# Mutating an antibody Fv against an ABM domain-containing protein

The starting design was an antibody Fv set against an ABM domain-containing protein from the Asgard group, possibly a single domain of that protein. All structures and binding effects described here were computed, and none is an experimental finding.

Target: MDSCKKDNSFVVMLKWDTMEEAHDKIKQKCILIQNVGNLLEKYQFGKTIVSYYRTGKLLLTEVDHIESILSKLFS

Starting design: VH: QVQLQQSGSELVRPGASVKLSCKASGYTFTDYNYHWVKQRPGQGLEWIGTIDLSADYAYYDEKFKNKATLTVDTSSSTAFMQLSSLTSEDSAVYFCTRNGLPYPRYQTFAYWGQGTLVTVSA VL: QAVVTQESALTTSPGETVTLTCRSSTGAVADGHFANWVQEKPDHFFTGLIGDTNKRFPGVPARFSGSLIGHKAALTITGAQTEDESVYFCALQYGVSRVFGGGTKLTVL

This is the structural model for those sequences.
């Protein structure tokens, strides 16, 4: 249950054909802070927490400007 | 040739603040992160914090959250660390250091400045 | 709070292979700790050797290699030289935090 109204959270669904590249960019730019088995990796990017799910779901929390964060991460 | 040129030694009184500089040359300043490390005699090395230019954010070790402030001035290719409320425990040599490659950032402590001696004396 | 432990001192001879280790109080050292190795020569002259466990920084001689051995990070000097007499620090990463070991004084006789 992700609500961007409650804690400035955003859900991004990756297309299966871009998942590996997106994962690589997150690993390069973010700091791994938690690994929950084969289900979830949590990263820190500034104050933003990036949760990468094996399903290709990204949950971003504590986001001020979603377009800015996505540009910094993926461009 | 990568160079990190640090500011000169400081002699300061307890309770004061000091701002140390680390001027970069020989590469694109904004492609890298900058790290600060403390060395006291006989105490080894302590990581103080890292300023991440891609995230526009500074990370700190718990011990230094209320002691150190990391900033950059991209127009002068200079990283700064301010130390506040100085005590004798802050007397040390302070180093700036840079990642080896822009990505991945886990190659953290590749290039080092020459160090800045800070002496806190009554 | 994690504690990173290194041998306090080791002695080797020119031409010998020596291995320095880096242990974590939290358990086995893994790729996710992104081990770094740094050399300190006299008068606070620091040089990075290895990052991300086994990646040599540019200009570092090939005799220096990094690995994971026996649940520890390791720095191996294959064919030690007299100029390798130095203090060597490892650093391990724990989330956003980085923790240095106490350093190993390597003597080459």
């Amino acid at each position: 249950m992700d609500s961007c109204k409650k804690d400035n959270s955003f859900v991004v669904m990756l297309k299966w054909d871009t998942m590996e590249e997106a994962h690589d960019k997150i690993k390069q730019k973010c700091i791994l802070i938690q690994n929950v088995g084969n289900l979830l990796e949590k990263y820190q990017f500034g104050k933003t927490i990036v949760s990468y799910y094996r399903t290709g779901k990204l949950l971003l929390t504590e986001v001020d400007h979603i377009e800015s964060i996505l540009s910094k991460l993926f461009s | 040739q990568v160079q990190l040129q640090q500011s000169g030694s400081e002699l300061v009184r307890p309770g004061a603040s000091v701002k140390l500089s680390c001027k970069a040359s020989g590469y694109t300043f904004t492609d890298y992160n900058y790290h600060w490390v403390k060395q006291r005699p006989g105490q080894g090395l302590e990581w103080i914090g890292t300023i991440d230019l891609s995230a526009d954010y500074a990370y700190y070790d718990e011990k230094f959250k209320n002691k150190a402030t990391l900033t950059v001035d991209t127009s002068s290719s200079t990283a700064f660390m301010q130390l506040s409320s100085l005590t004798s425990e802050d007397s040390a040599v302070y180093f700036c250091t840079r990642n080896g490659l822009p990505y991945p950032r886990y190659q953290t402590f590749a290039y080092w400045g020459q160090g800045t001696l800070v002496t806190v004396s009554a | 709070q994690a504690v990173v432990t290194q041998e306090s001192a080791l002695t080797t001879s020119p031409g010998e292979t020596v291995t320095l280790t880096c242990r974590s109080s939290t358990g086995a050292v893994a790729d996710g700790h992104f081990a770094n190795w740094v050399q300190e020569k006299p008068d606070h002259f620091f040089t990075g050797l290895i990052g991300d466990t086994n990646k040599r920084f540019p200009g570092v001689p090939a005799r220096f290699s990094g690995s994971l051995i026996g649940h520890k990070a390791a720095l191996t000097i294959t064919g030690a030289q007299t100029e390798d007499e130095s203090v060597y620090f490892c650093a391990l990463q724990y989330g956003v935090s980085r923790v240095f070991g106490g350093g190993t004084k390597l003597t080459v006789l």

Residues are numbered sequentially along each chain, with the binder's labelled VH or VL. In CDR-H2, VH A55 rested on target F45, and VH Y57 on target G46 and K47. VH Y59 lay against target I31, Q44 and G46, hydrogen bonding to the G46 backbone. In CDR-H3, VH Y103 covered target Q28 and K29, while VH Y106 hydrogen bonded to the target C30 backbone. VL V96, in CDR-L3, met target I31 and Q44.

## VH S54D

VH S54, in CDR-H2, only grazed target F45 and K72. Mutating it to aspartate yielded a binder predicted to grip the target more firmly than the starting design.

The aspartate packed on target F45. VH P104 also reached target Q28, while VH R105 gained a backbone-to-backbone hydrogen bond with Q28 and contact with target K29. The benefit may therefore have come partly from a better-seated CDR-H3. This variant became the working design.

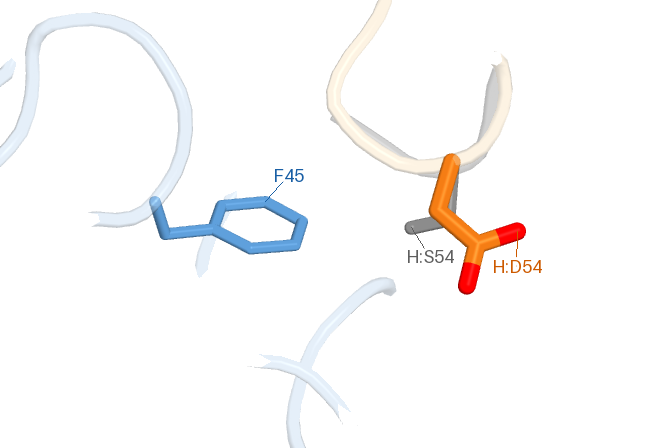
VH S54D beside target F45, with the old side chain gray, the new one orange and the target blue. Dashes in these pictures mark polar contacts in a single prediction; the description keeps to bonds found in a majority of the models.

## VH Y103F

VH Y103 lay against target Q28 and K29, in a helix. According to the structural model, removing its hydroxyl decreased binding.

Phenylalanine kept both contacts, and VH D54 gained a salt bridge with target K29, but VH P104 and R105 lost their hold on target Q28. The hydroxyl may have helped position the loop indirectly. Tyrosine stayed.

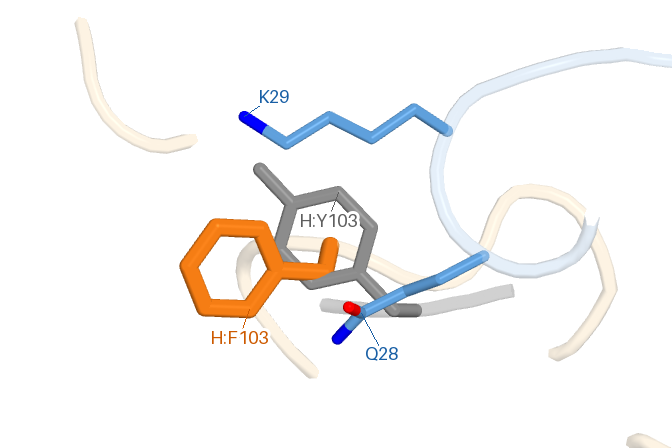
VH Y103F with target Q28 and K29.

## VH Y59W

VH Y59 spanned target I31, Q44 and G46 and hydrogen bonded to the G46 backbone. Carrying tryptophan there, the Fv was probably a far weaker binder than the working design.

Only a glancing contact with target I31 remained. The larger indole, which lacks a hydroxyl, apparently could not reproduce tyrosine's combination of fit and hydrogen bonding. The mutation was dropped.

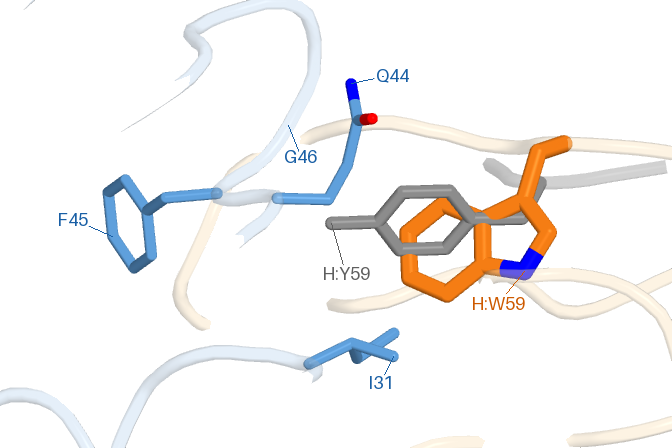
VH Y59W with target I31, Q44, F45 and G46.

## VL G95I

VL G95, in CDR-L3, brushed the target strand I31, L32 and I33. For the isoleucine variant, the predicted strength of binding shrank.

Isoleucine packed on target I33, but VH Y59 lost its packing on target G46, and VH P104 and R105 let go of target Q28. The added bulk may have shifted the Fv, trading several contacts for one. Glycine was retained.

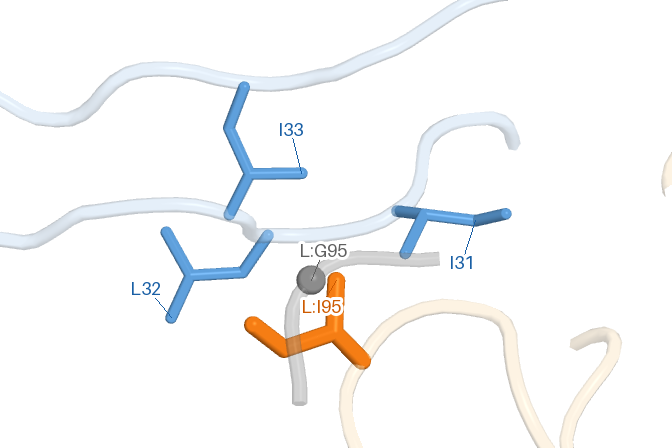
VL G95I with target I31, L32 and I33.

## VH Y103E

Here the tyrosine covering target Q28 and K29 became glutamate. This yielded a binder expected to grip less firmly than the working design.

Glutamate touched only target Q28. VH R105 also lost target K29, which formed a salt bridge with VH D54. A ring alongside the lysine seemed more useful at this position than an opposite charge, so tyrosine again stayed.

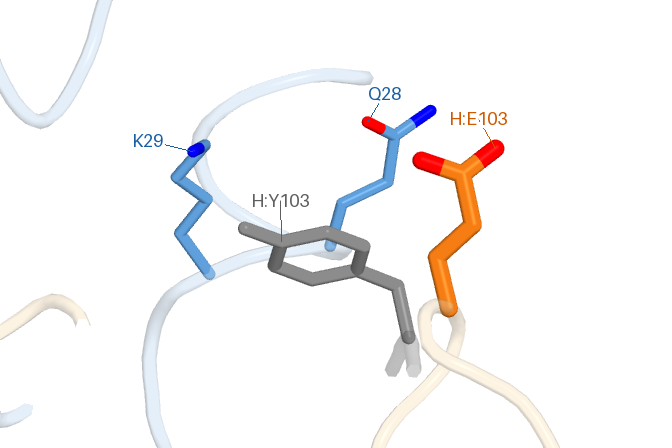
VH Y103E with target Q28 and K29.

## VH A55S/Y59W and VL V96L

VH A55 rested on target F45, while VH Y59 and VL V96 shared target I31 and Q44. In the structural model, the three mutations greatly decreased binding.

Serine merely brushed target G46, and leucine exchanged target I31 for I33. Tryptophan reached target I31 and Q44 but made no hydrogen bond to G46. VH Y106 gained contacts along target C30 to L32, while VH R105 lost K29. Since VH Y59W had been costly alone, it plausibly contributed here. None was kept.

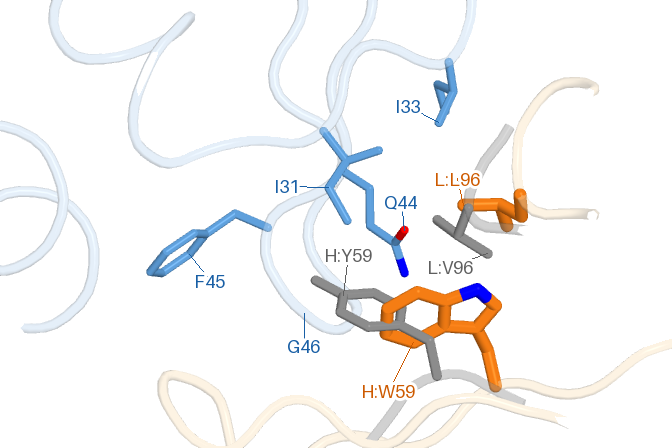
VH Y59W and VL V96L with target I31, I33, Q44, F45 and G46.

## VH Y103I/T108S and VL S97V

Of these residues, only VH Y103 had steady target contacts, with Q28 and K29. Carrying all three mutations, the Fv was probably a much weaker binder.

Isoleucine reached only target Q28, and the other two positions stayed clear of the target. VH P104 and R105 lost their contacts, although VH D54 paired with target K29 and VH Y106 bonded to the target L32 backbone. Losing the ring was a likely cause, but indirect effects of the other mutations could not be excluded. The set was discarded.

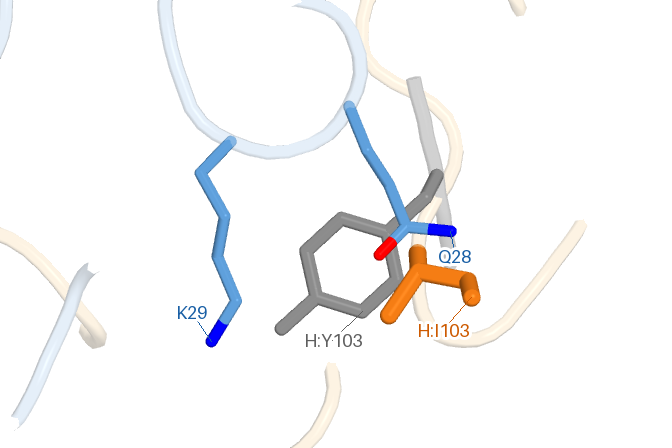
VH Y103I with target Q28 and K29.

## VH Y57W/Y103D and VL G95Y

VH Y57 lay on target G46 and K47, VH Y103 on Q28 and K29, and VL G95 near I31 to I33. For this variant, computed binding strength fell steeply.

Tryptophan preserved its predecessor's contacts and the new VL tyrosine packed on target L32 and I33, but aspartate had no steady partner. As with VL G95I, VH Y59 slipped off target G46. Crowding at VL 95 and the missing ring at VH 103 may both have mattered. The working design was unchanged.

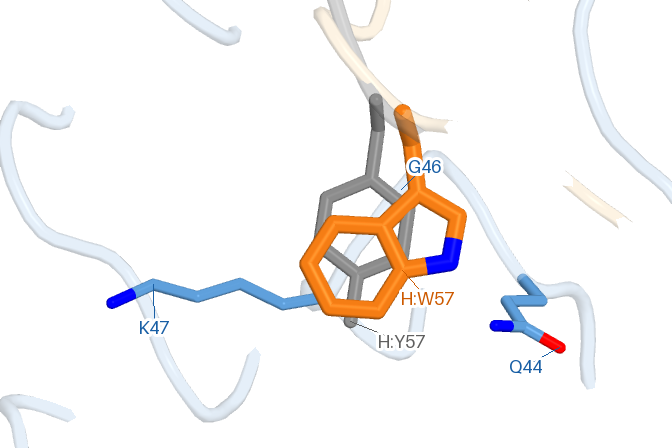
VH Y57W with target Q44, G46 and K47.

## VH Y103R/P104I and VL V96G

VH Y103 and P104 both met target Q28, Y103 also covered K29, and VL V96 touched target I31 and Q44. Mutating them yielded a binder predicted to grip far less firmly.

All three replacements barely reached the target. New backbone hydrogen bonds from VH D54 to target K72 and VH R105 to target K29 apparently could not offset the lost packing. These mutations were left behind.

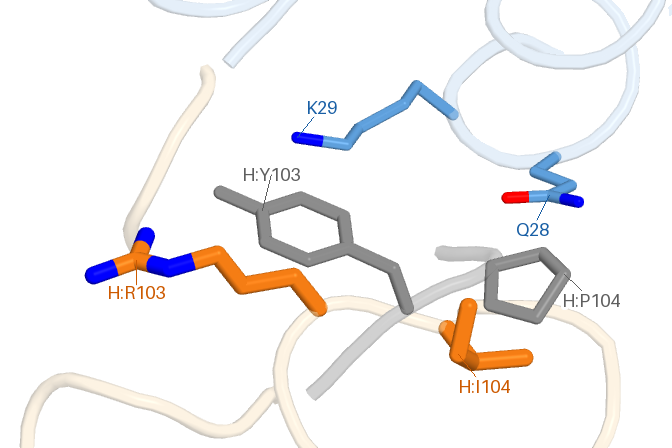
VH Y103R/P104I with target Q28 and K29, the old binder laid onto the new pose.

## VH D54L/P104G/R105Q

VH D54 touched target F45 and VH P104 touched target Q28, while VH R105 bonded to the Q28 backbone and lay against K29. According to the model, this combination increased binding.

Leucine packed on target K29, F45 and K72, its backbone hydrogen bonding to K72. An aromatic ring and two lysine carbon chains plausibly suited its nonpolar side chain. Glutamine kept the target Q28 bond, added one to the K29 backbone and packed along K29, C30 and I31.

Glycine hardly touched the target, but may have let the loop adjust, as VH P102 gained a backbone hydrogen bond to target Q28. VH Y103 lost target Q28, and VL V96 lost target Q44. The credit could not be divided among the mutations, and all three entered the working design.

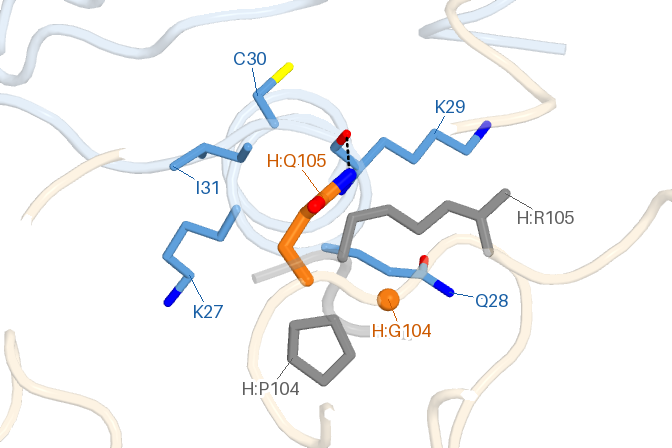
VH R105Q/P104G with target K27, Q28, K29, C30 and I31.

## VH L54S/A55P/Q105R

VH L54 spanned target K29, F45 and K72, VH A55 met F45, and VH Q105 ran along target Q28 to I31. With these mutations, the Fv was probably a far weaker binder than the working design.

Serine only skimmed target F45 and K72, while proline touched F45 and G46. Arginine kept most of glutamine's contacts but lost the backbone bond with target Q28. Losses at both VH 54 and VH 105 may have contributed, and the variant was set aside.

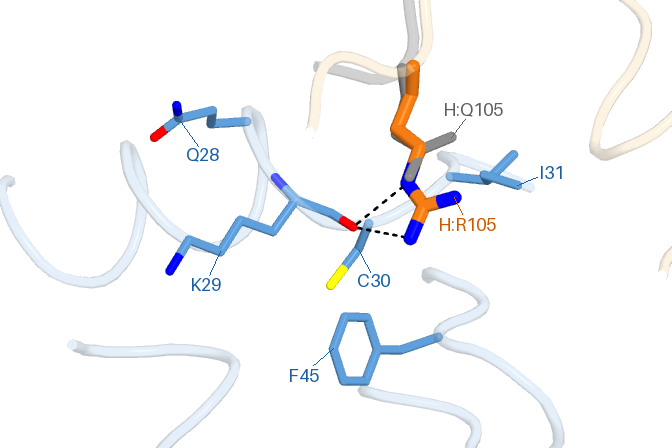
VH Q105R with target Q28, K29, C30, I31 and F45.

## VH Y57T

VH Y57 covered the target loop residues G46 and K47. For the threonine variant, modelled binding strength declined.

Threonine reached only target G46, and neighbouring VH Y59 lost its packing there. The larger side chain probably both reached the lysine and supported its neighbour, so tyrosine remained.

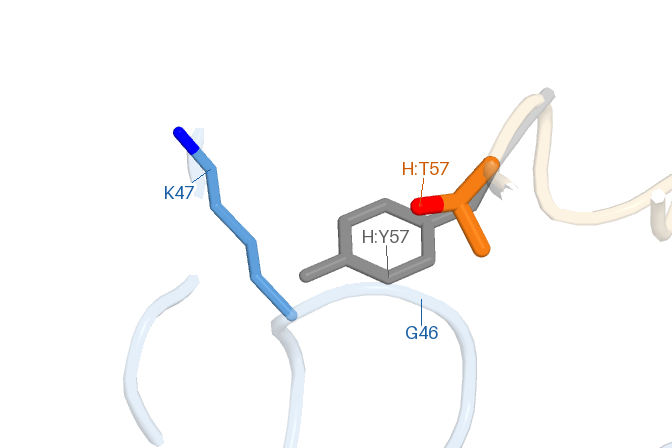
VH Y57T with target G46 and K47.

## VH L54A/P102E/G104D

VH L54 met target K29, F45 and K72, VH P102 bonded through its backbone to target Q28, and VH G104 grazed Q28. Their replacement yielded a binder expected to hold less firmly.

Both acidic residues preserved the old contacts, but alanine retained only target F45, and VL F34 lost target L32. Shortening the leucine was the most visible, though not isolated, explanation. None carried forward.

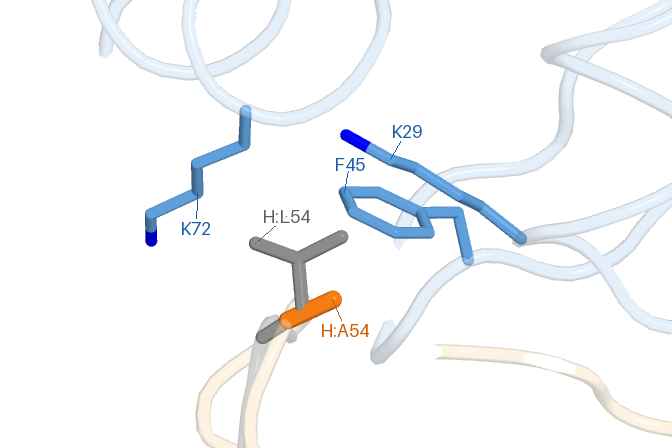
VH L54A with target K29, F45 and K72.

## VH L54Y/Q105R/Y106S

VH L54 lay against target K29, F45 and K72, while VH Q105 and Y106 bonded to the target backbone between Q28 and L32. In the model, these mutations sharply decreased binding.

The new tyrosine kept leucine's contacts and added hydrogen bonds to target S75 and the K72 backbone. However, arginine moved to target K27, serine barely reached target Q28, and VH P102 lost its bond. The release of CDR-H3 probably outweighed any local gain, and the variant was dropped.

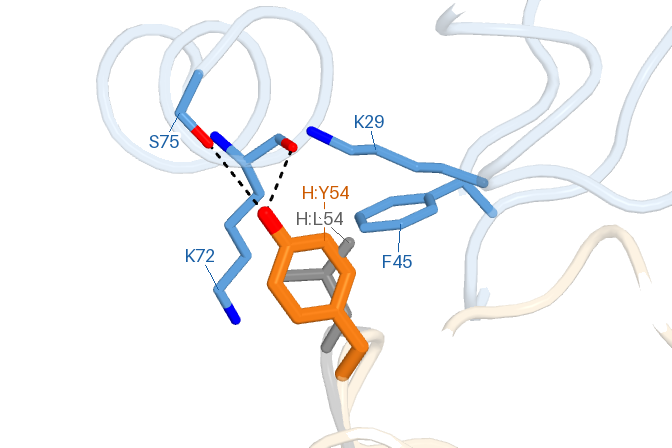
VH L54Y with target K29, F45, K72 and S75.

## VH L54E

VH L54 sat among target K29, F45 and K72. Carrying glutamate instead, the Fv was probably a weaker binder.

Glutamate formed a salt bridge with target K29 and kept the F45 and K72 contacts. The ion pair may not have repaid the cost of stripping water from a carboxylate. Leucine stayed.

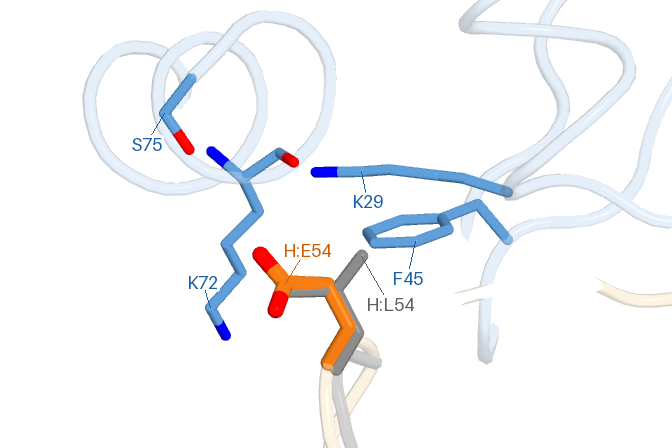
VH L54E with target K29, F45, K72 and S75.

## What the target wants from a binder

The best design differed from the start by VH S54L/P104G/R105Q. It had a confidently modelled interface and was predicted to bind far better.

Final design: VH: QVQLQQSGSELVRPGASVKLSCKASGYTFTDYNYHWVKQRPGQGLEWIGTIDLLADYAYYDEKFKNKATLTVDTSSSTAFMQLSSLTSEDSAVYFCTRNGLPYGQYQTFAYWGQGTLVTVSA VL: QAVVTQESALTTSPGETVTLTCRSSTGAVADGHFANWVQEKPDHFFTGLIGDTNKRFPGVPARFSGSLIGHKAALTITGAQTEDESVYFCALQYGVSRVFGGGTKLTVL

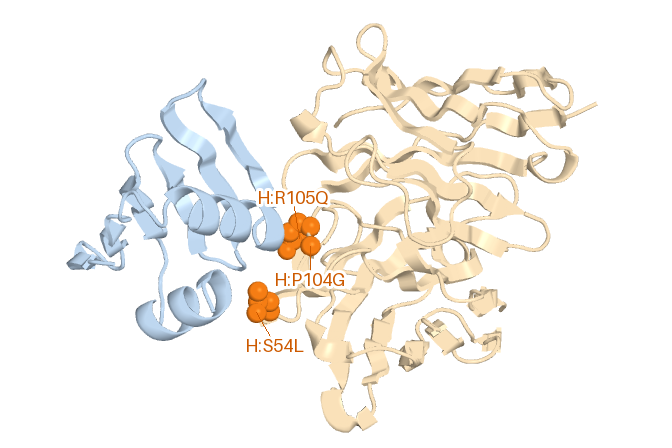
The whole final complex, with the target pale blue, the binder pale orange and side chains that differ from the start as orange spheres.

In CDR-H2, the predictions favored leucine at VH 54, against target K29, F45 and K72, beside alanine at VH 55. They also favored a large ring at VH 57 over target G46 and K47, and tyrosine at VH 59 to bond to the G46 backbone.

In CDR-H3, they favored tyrosine at VH 103 against target K29. VH Q105 and Y106 supplied hydrogen bonds to the target backbone from Q28 to L32, although neither they nor VH G104 were tested singly. VL F34 and V96 added nonpolar contact with target L32 and I31.

The predictions argued against tryptophan at VH 59, bulk at VL 95, a short side chain at VH 57 and any tested replacement of VH Y103. They also discouraged trading packing for charge, since every variant that gained a salt bridge to target K29 was predicted to bind less well than the design it came from.